Client: My target is an NAD(P)-binding domain-containing protein from a flowering plant. The site is a helical surface with neighbouring loops, and the binder is a nanobody.

Target: MLLFHGNLDQFYKADRGAHNYYLEKGIVDGRPDHILNLIHYEDAASLSVAIMKKKFRGQIYLGCDDHPLSRQEMMDLVNKSGKFSKKFDKFTGTDGPLGKRLSNTRTRQEVGWEPKYPSFARFLESRI

Starting nanobody: EVQLVESGGGLVQAGGSLRLSCVASGISFKDQLMAWYRQPPGNERDWVATIFEDFTYFADSVKGRFTVSRDNAKNTLYLQMNSLEPEDTATYYCWDMQSNIWGQGTLVTVSS

Folding the sequences together gives this model.
Amino acid sequence: MLLFHGNLDQFYKADRGAHNYYLEKGIVDGRPDHILNLIHYEDAASLSVAIMKKKFRGQIYLGCDDHPLSRQEMMDLVNKSGKFSKKFDKFTGTDGPLGKRLSNTRTRQEVGWEPKYPSFARFLESRI
Amino acid sequence: EVQLVESGGGLVQAGGSLRLSCVASGISFKDQLMAWYRQPPGNERDWVATIFEDFTYFADSVKGRFTVSRDNAKNTLYLQMNSLEPEDTATYYCWDMQSNIWGQGTLVTVSS
């Protein structure tokens, strides 16, 4: 079984995802050090196909990229990238879950799958 | 509750086309990874196609002949099957990965 951590806010592409939501808000009442385990939409799809083709049963694989990061780190990358028309201002929250940094090492090795975008930073370096 | 209902199956001659539909309730397809599977008579269920956001994938056996799409306003997933062959005879199921819910299936029979 493939497990994507979190609800819809772990998936992203250029104009969809948590970074886009935070940009629209500008100021967000959430803790900046909360850890996100992101995965690009394309990589989530290709991972799912790889698992479907191999007919894995009774196994749980984590669906995330190679590099967890905090909300703050994500938005610092967004602002530094110069690829968005808006700039994110700040997080104001101090409470809520911190999250955990998850690893996709077992997924990559056992499924034989590698993400096209191993990190959100690498995605932003690509032509979006 | 999540429910998926397939339709559009039937009898078609080799070389023909069919379009299958899968209508969902209880979820919004735009946020879901959806797939088509098929189960040939007396065989296991095989993966056919996947769609997530704008990204689509196909099994080698159907690549170039089948396409997948969705209509988010109607919460409907489509499988367009062209150049059908007798080997495409199967019960076709749609599947939602996040809920792990299957439809009841729709039978496609391709005669030679």

Consultant: Every structure and binding effect here is computed, not measured. Numbering runs sequentially along each chain, without an antibody scheme. The target offers a largely nonpolar strip of Phe11, Tyr41, Ala45, Val49 and Met52, with Lys13 and Arg16 at one end and Lys55 and Arg57 at the other.

Client: What's F52K/E53Q in the binder likely to do to binding?

Consultant: Likely diminish it greatly. Phe52 rested against target Phe11, Tyr41, Ala44 and Ala45, while Glu53 paired with target Lys13 and Arg16. No reliable pose emerges, perhaps because the substitutions put charge in a nonpolar patch and remove the salt bridges.

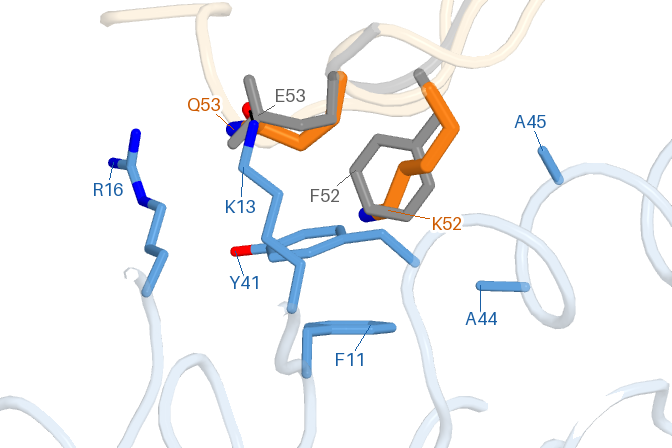
F52K/E53Q, with old side chains gray, new ones orange and target residues blue, including Phe11, Lys13, Arg16 and Tyr41. Throughout, dashed lines are the polar contacts of just the one model drawn; some don't hold up in repeat predictions, and the text doesn't count them.

Client: Is E53Y/D54E/Q98R better, worse or the same as the start?

Consultant: Far worse, by prediction. Glu53 and Asp54 formed salt bridges to the target, while Gln98 had no steady contact. The candidate cannot be placed confidently, leaving the cause unclear.

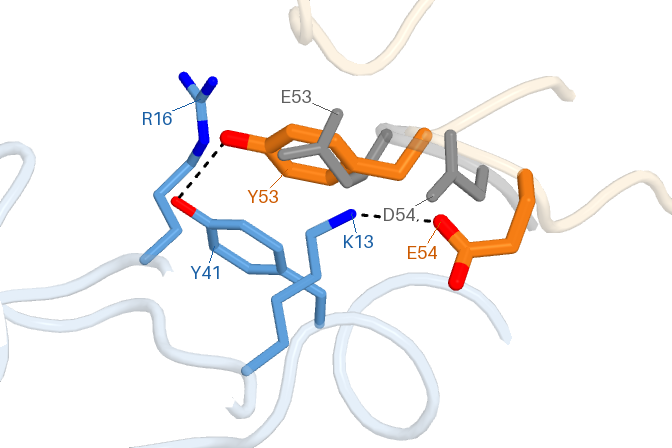
E53Y/D54E beside target Lys13, Arg16 and Tyr41.

Client: Quick check on L33M/F55L/Q98R: gain, loss or wash?

Consultant: A predicted gain, making it the current lead. Met33 keeps leucine's contact with target Ser48 and adds Ala44 and Ala45, small residues that suit a flexible nonpolar chain. Leu55 keeps target Tyr41 and Glu42 but loses His40, and Arg98 reaches target Leu8. No substitution can be credited alone.

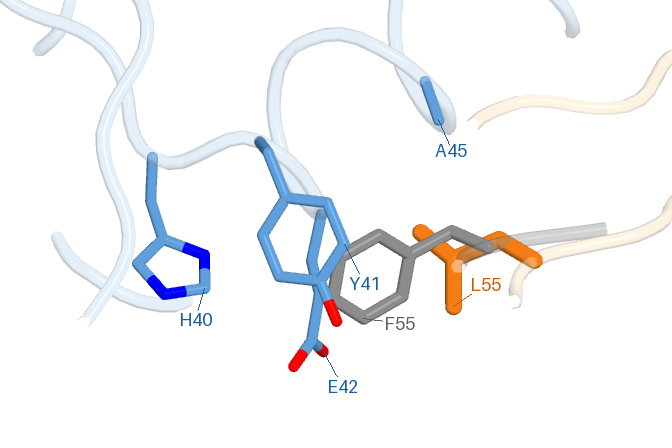
F55L near target His40, Tyr41 and Glu42.

Client: Claim: adding E53Y/M97V leaves binding about equal. True or false?

Consultant: False; predicted binding improves, and both carry forward. Tyr53 trades glutamate's salt bridges for packing against target Phe11 and Lys13 and a hydrogen bond to Arg16, retaining Tyr41. A ring with a polar tip plausibly suits this boundary between nonpolar and charged surfaces. Val97 gives up target Phe4 and Phe11 and just grazes Met52.

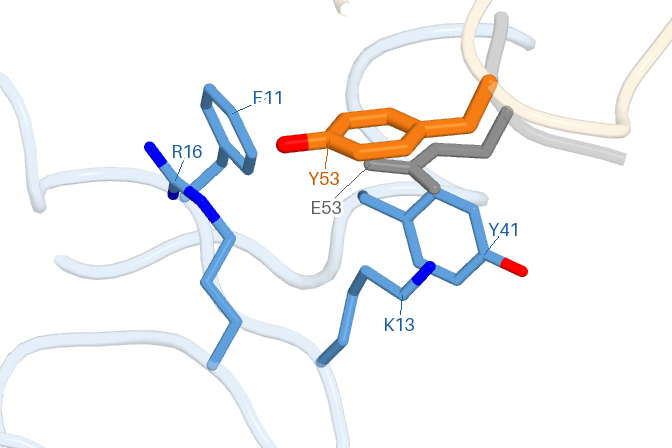
E53Y among target Phe11, Lys13, Arg16 and Tyr41.

Client: How would D54E/T56I change the interaction?

Consultant: It is predicted to strengthen it, so this becomes the current lead. The longer Glu54 keeps aspartate's hydrogen bond to target Tyr41 and adds packing there. Binder position 56 has no steady contact either way. The lead now contains E53Y/D54E/Q98R, which fared badly on the starting design, so context evidently matters.

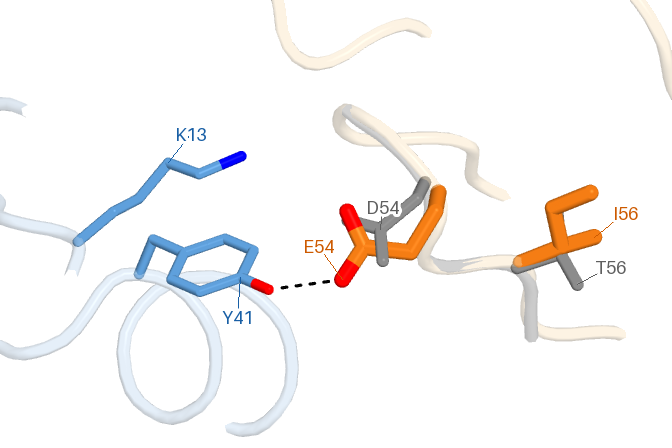
D54E/T56I with target Lys13 and Tyr41.

Client: What's F52Y/L55F likely to do?

Consultant: Likely diminish binding sharply. Both positions keep their partners, but Glu54 loses its hydrogen bond, Tyr53 leaves target Phe11, and Met33 leaves target Ala45. The added bulk may displace its neighbours.

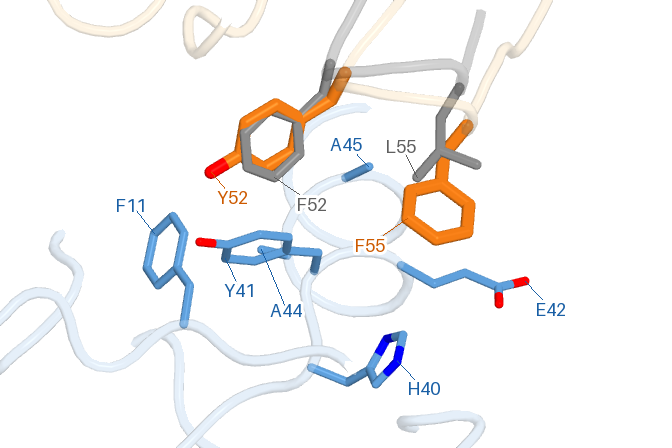
F52Y/L55F near target Phe11, Tyr41, Glu42 and Ala45.

Client: Is Y53P/V97D better, worse or the same as the current lead?

Consultant: Predicted far worse, with no dependable pose. Proline cannot supply Tyr53's aromatic packing or hydrogen bond, and aspartate puts charge where Val97 met target Met52. Either could hurt.

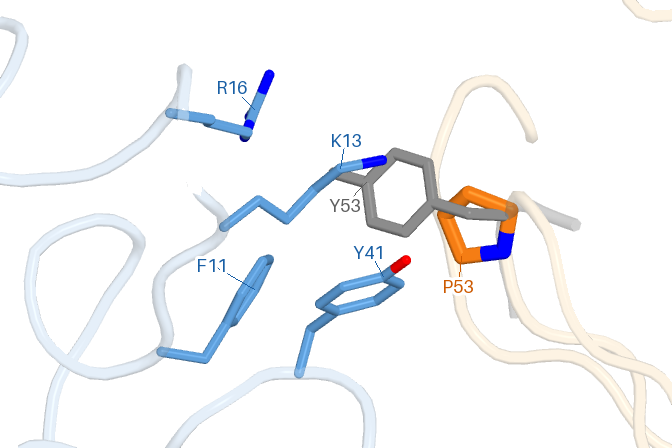
Y53P laid onto the earlier design's pose, near target Phe11, Lys13, Arg16 and Tyr41.

Client: Y53I/L55F: gain, loss or wash?

Consultant: A large computed loss. Of tyrosine's partners, Ile53 retains only target Tyr41. Phe55 touches what leucine did, but Glu54 comes away from target Tyr41. Nonpolar character alone may be insufficient at binder position 53.

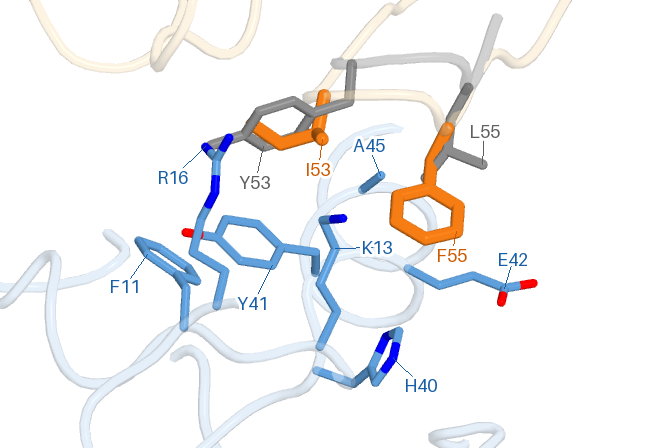
Y53I/L55F beside target Phe11, Arg16, Tyr41 and Glu42.

Client: Claim: D31E/F52Q and the current lead bind about equally. True?

Consultant: False; it is expected to bind far worse. Glu31 preserves the salt bridge to target Arg16, but Gln52 only skims the patch Phe52 covered, and Tyr53 loses target Phe11. The missing ring is the likelier cause.

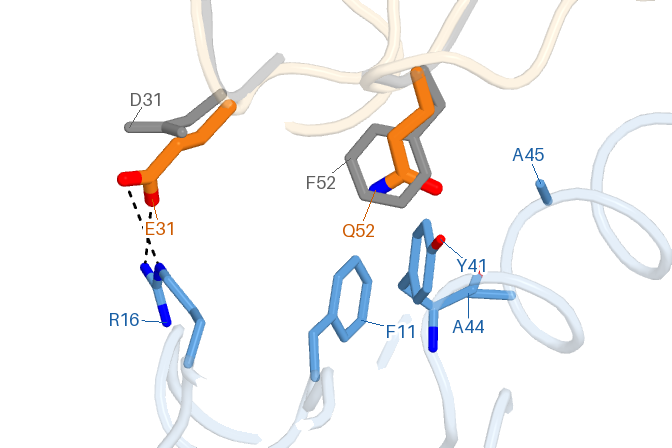
D31E/F52Q with target Phe11, Arg16, Tyr41 and Ala45.

Client: How would D31A/Y53R/Y57S change the interaction?

Consultant: It is predicted to weaken it severely, leaving no credible pose. Ala31 cannot pair with target Arg16, Arg53 brings positive charge to an already positive patch, and Ser57 lacks the ring that covered target Ala45 and Val49. All may contribute.

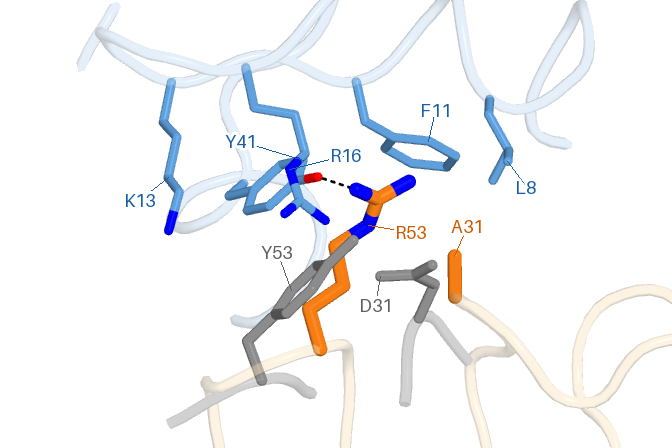
D31A/Y53R near target Leu8, Lys13 and Arg16.

Client: What's D31N/L55M/V97Q likely to do?

Consultant: Likely reduce binding greatly. Neutral Asn31 loses the salt bridge to target Arg16, and Gln97 leaves target Met52 to brush Leu2 and Phe4. Met55 gains target Ala45 while Met33 loses it, apparently offering little compensation.

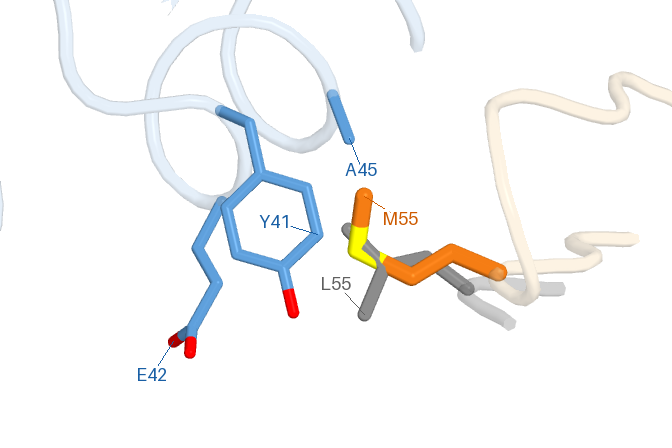
L55M beside target Tyr41, Glu42 and Ala45.

Client: Is T50M/Y53L/L55F better, worse or the same?

Consultant: Far worse, as modelled. Met50 extends beyond target Val49 to Ala45 and Met52, and Phe55 adds target Ala45. However, Leu53 loses target Phe11 and Arg16, and Glu54 loses target Tyr41. Those losses seem to outweigh the extra packing.

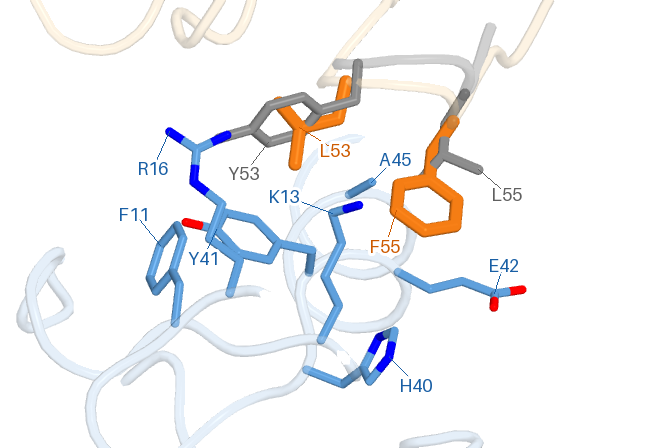
Y53L/L55F near target Phe11, Arg16, Tyr41 and Ala45.

Client: M34L/Y53D/L55Y: gain, loss or wash?

Consultant: A heavy predicted loss. Asp53 forms salt bridges with target Lys13 and Arg16 but gives up Phe11, and Glu54 loses target Tyr41. Tyr55 keeps leucine's partners, and binder position 34 makes no steady contact. Charge pairing apparently cannot rescue this combination.

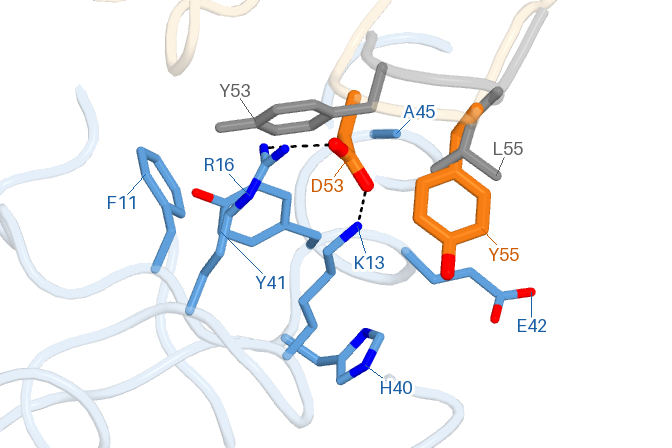
Y53D/L55Y with target Lys13, Arg16, Tyr41 and Glu42.

Client: True or false: Y53S/Y57E binds about as well as the current lead?

Consultant: False; predicted binding is much weaker. Ser53 hydrogen-bonds to target Lys13 but misses Phe11 and Arg16. Glu57 keeps target Val49 but loses Ala45, and Glu54 again leaves target Tyr41. Small or charged side chains probably cover this surface less well than the rings.

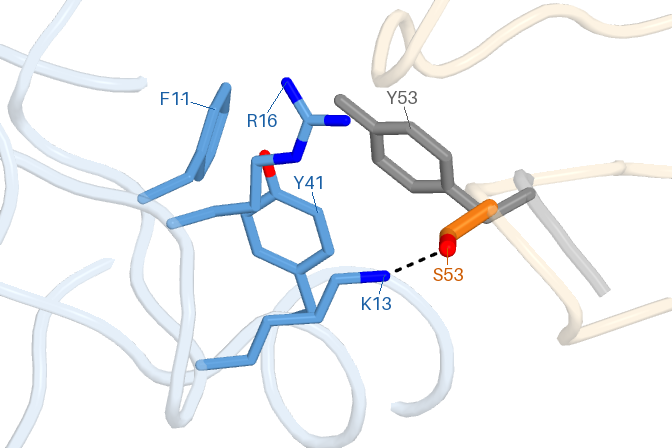
Y53S among target Phe11, Lys13, Arg16 and Tyr41.

Client: How would E54P/L55Y change things?

Consultant: It would weaken computed binding substantially. Pro54 touches target Lys13 instead of bonding to Tyr41. Tyr55 adds target His40, but Tyr53 loses its packing, suggesting that the loop shifts.

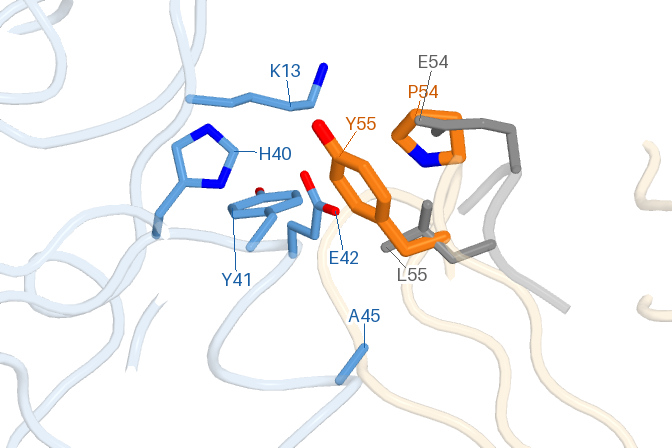
E54P/L55Y beside target Lys13, His40 and Tyr41.

Client: What's M33S/Y57E likely to do?

Consultant: Likely diminish binding drastically. Met33 lay against target Phe4, Ala44, Ala45 and Ser48, and Tyr57 against target Ala45 and Val49. Polar replacements probably suit that surface poorly, though there is no trustworthy pose to inspect.

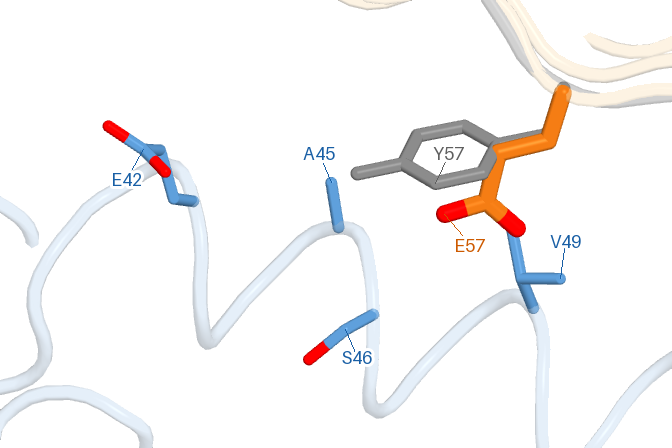
Y57E laid onto the earlier design's pose, near target Glu42, Ala45, Ser46 and Val49.

Client: Is F52Y/Y53S better, worse or the same?

Consultant: Predicted worse. Tyr52 keeps phenylalanine's partners, while Ser53 loses target Phe11 and Arg16. Glu54 still bonds to target Tyr41, which may help explain a milder drop than with Y53S/Y57E.

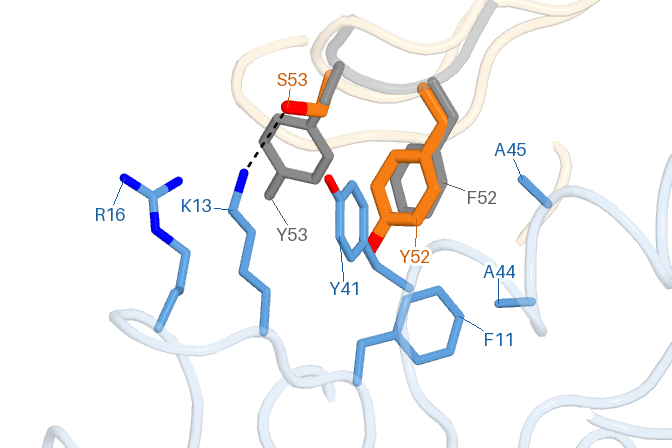
F52Y/Y53S with target Phe11, Lys13, Arg16 and Tyr41.

Client: F52Y/Y57P: gain, loss or wash?

Consultant: A large modelled loss. Both positions lose target Ala45, Thr50 leaves target Val49, and Tyr53 leaves target Phe11. Proline may distort the backbone as well as removing a ring, but its effect is not isolated.

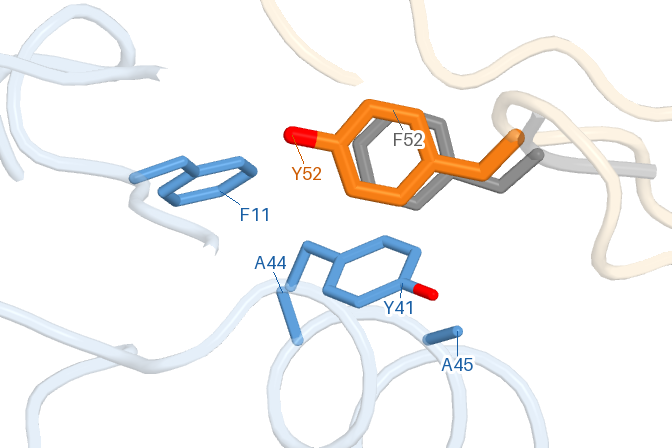
F52Y near target Phe11, Tyr41, Ala44 and Ala45.

Client: Claim: M33S/L55I matches the current lead. True or false?

Consultant: False; expected binding is far weaker, and the pose is uncertain. Serine lacks Met33's nonpolar reach, and isoleucine, branching nearer the backbone than Leu55, may fit target Tyr41 and Glu42 less well.

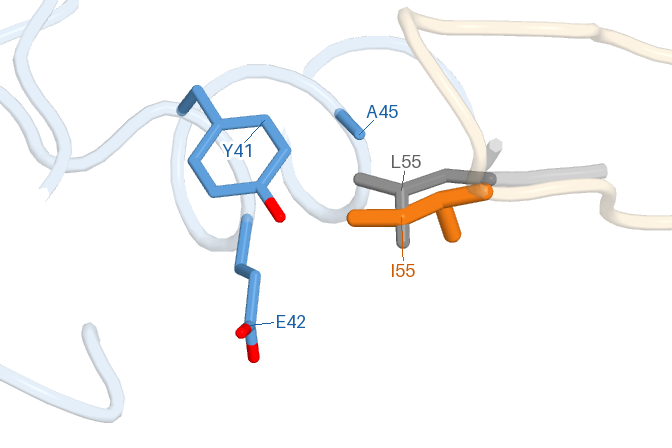
L55I beside target Tyr41, Glu42 and Ala45.

Client: Which design comes out best overall?

Consultant: The one carrying L33M/E53Y/D54E/F55L/T56I/M97V/Q98R. It is predicted to bind far better than the start, with a confidently modelled interface.

Final nanobody: EVQLVESGGGLVQAGGSLRLSCVASGISFKDQMMAWYRQPPGNERDWVATIFYELIYFADSVKGRFTVSRDNAKNTLYLQMNSLEPEDTATYYCWDVRSNIWGQGTLVTVSS

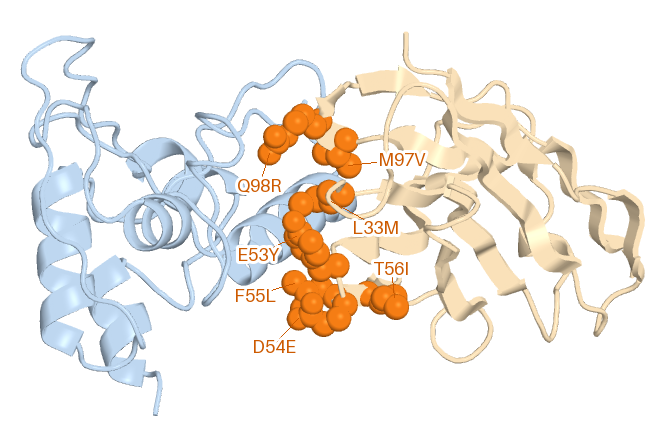
The final complex, with the target pale blue, the binder pale orange and side chains that differ from the start as orange spheres.

Client: What does this target want from a binder?

Consultant: The predictions favor a close fit around target Tyr41: Phe52 on the nonpolar patch, Tyr53 spanning target Phe11 and Arg16, Glu54 supplying a hydrogen bond, and Leu55 alongside. They also favor Met33 and Tyr57 covering the helix, and an acid at binder position 31 facing target Arg16.

Binder Trp47 and Trp95 lie against target Met52, while binder Glu44 and Asp46 pair with target Arg57 and Lys55 respectively, though no candidate varies them.

Because substitutions come in groups, rules for single positions remain inferences. The predictions argue against proline in the binder's 53–57 stretch, a ring at 55, replacing the rings at 52, 53 or 57, and serine at 33. Extra contacts seem to help little when they disturb the fit around target Tyr41.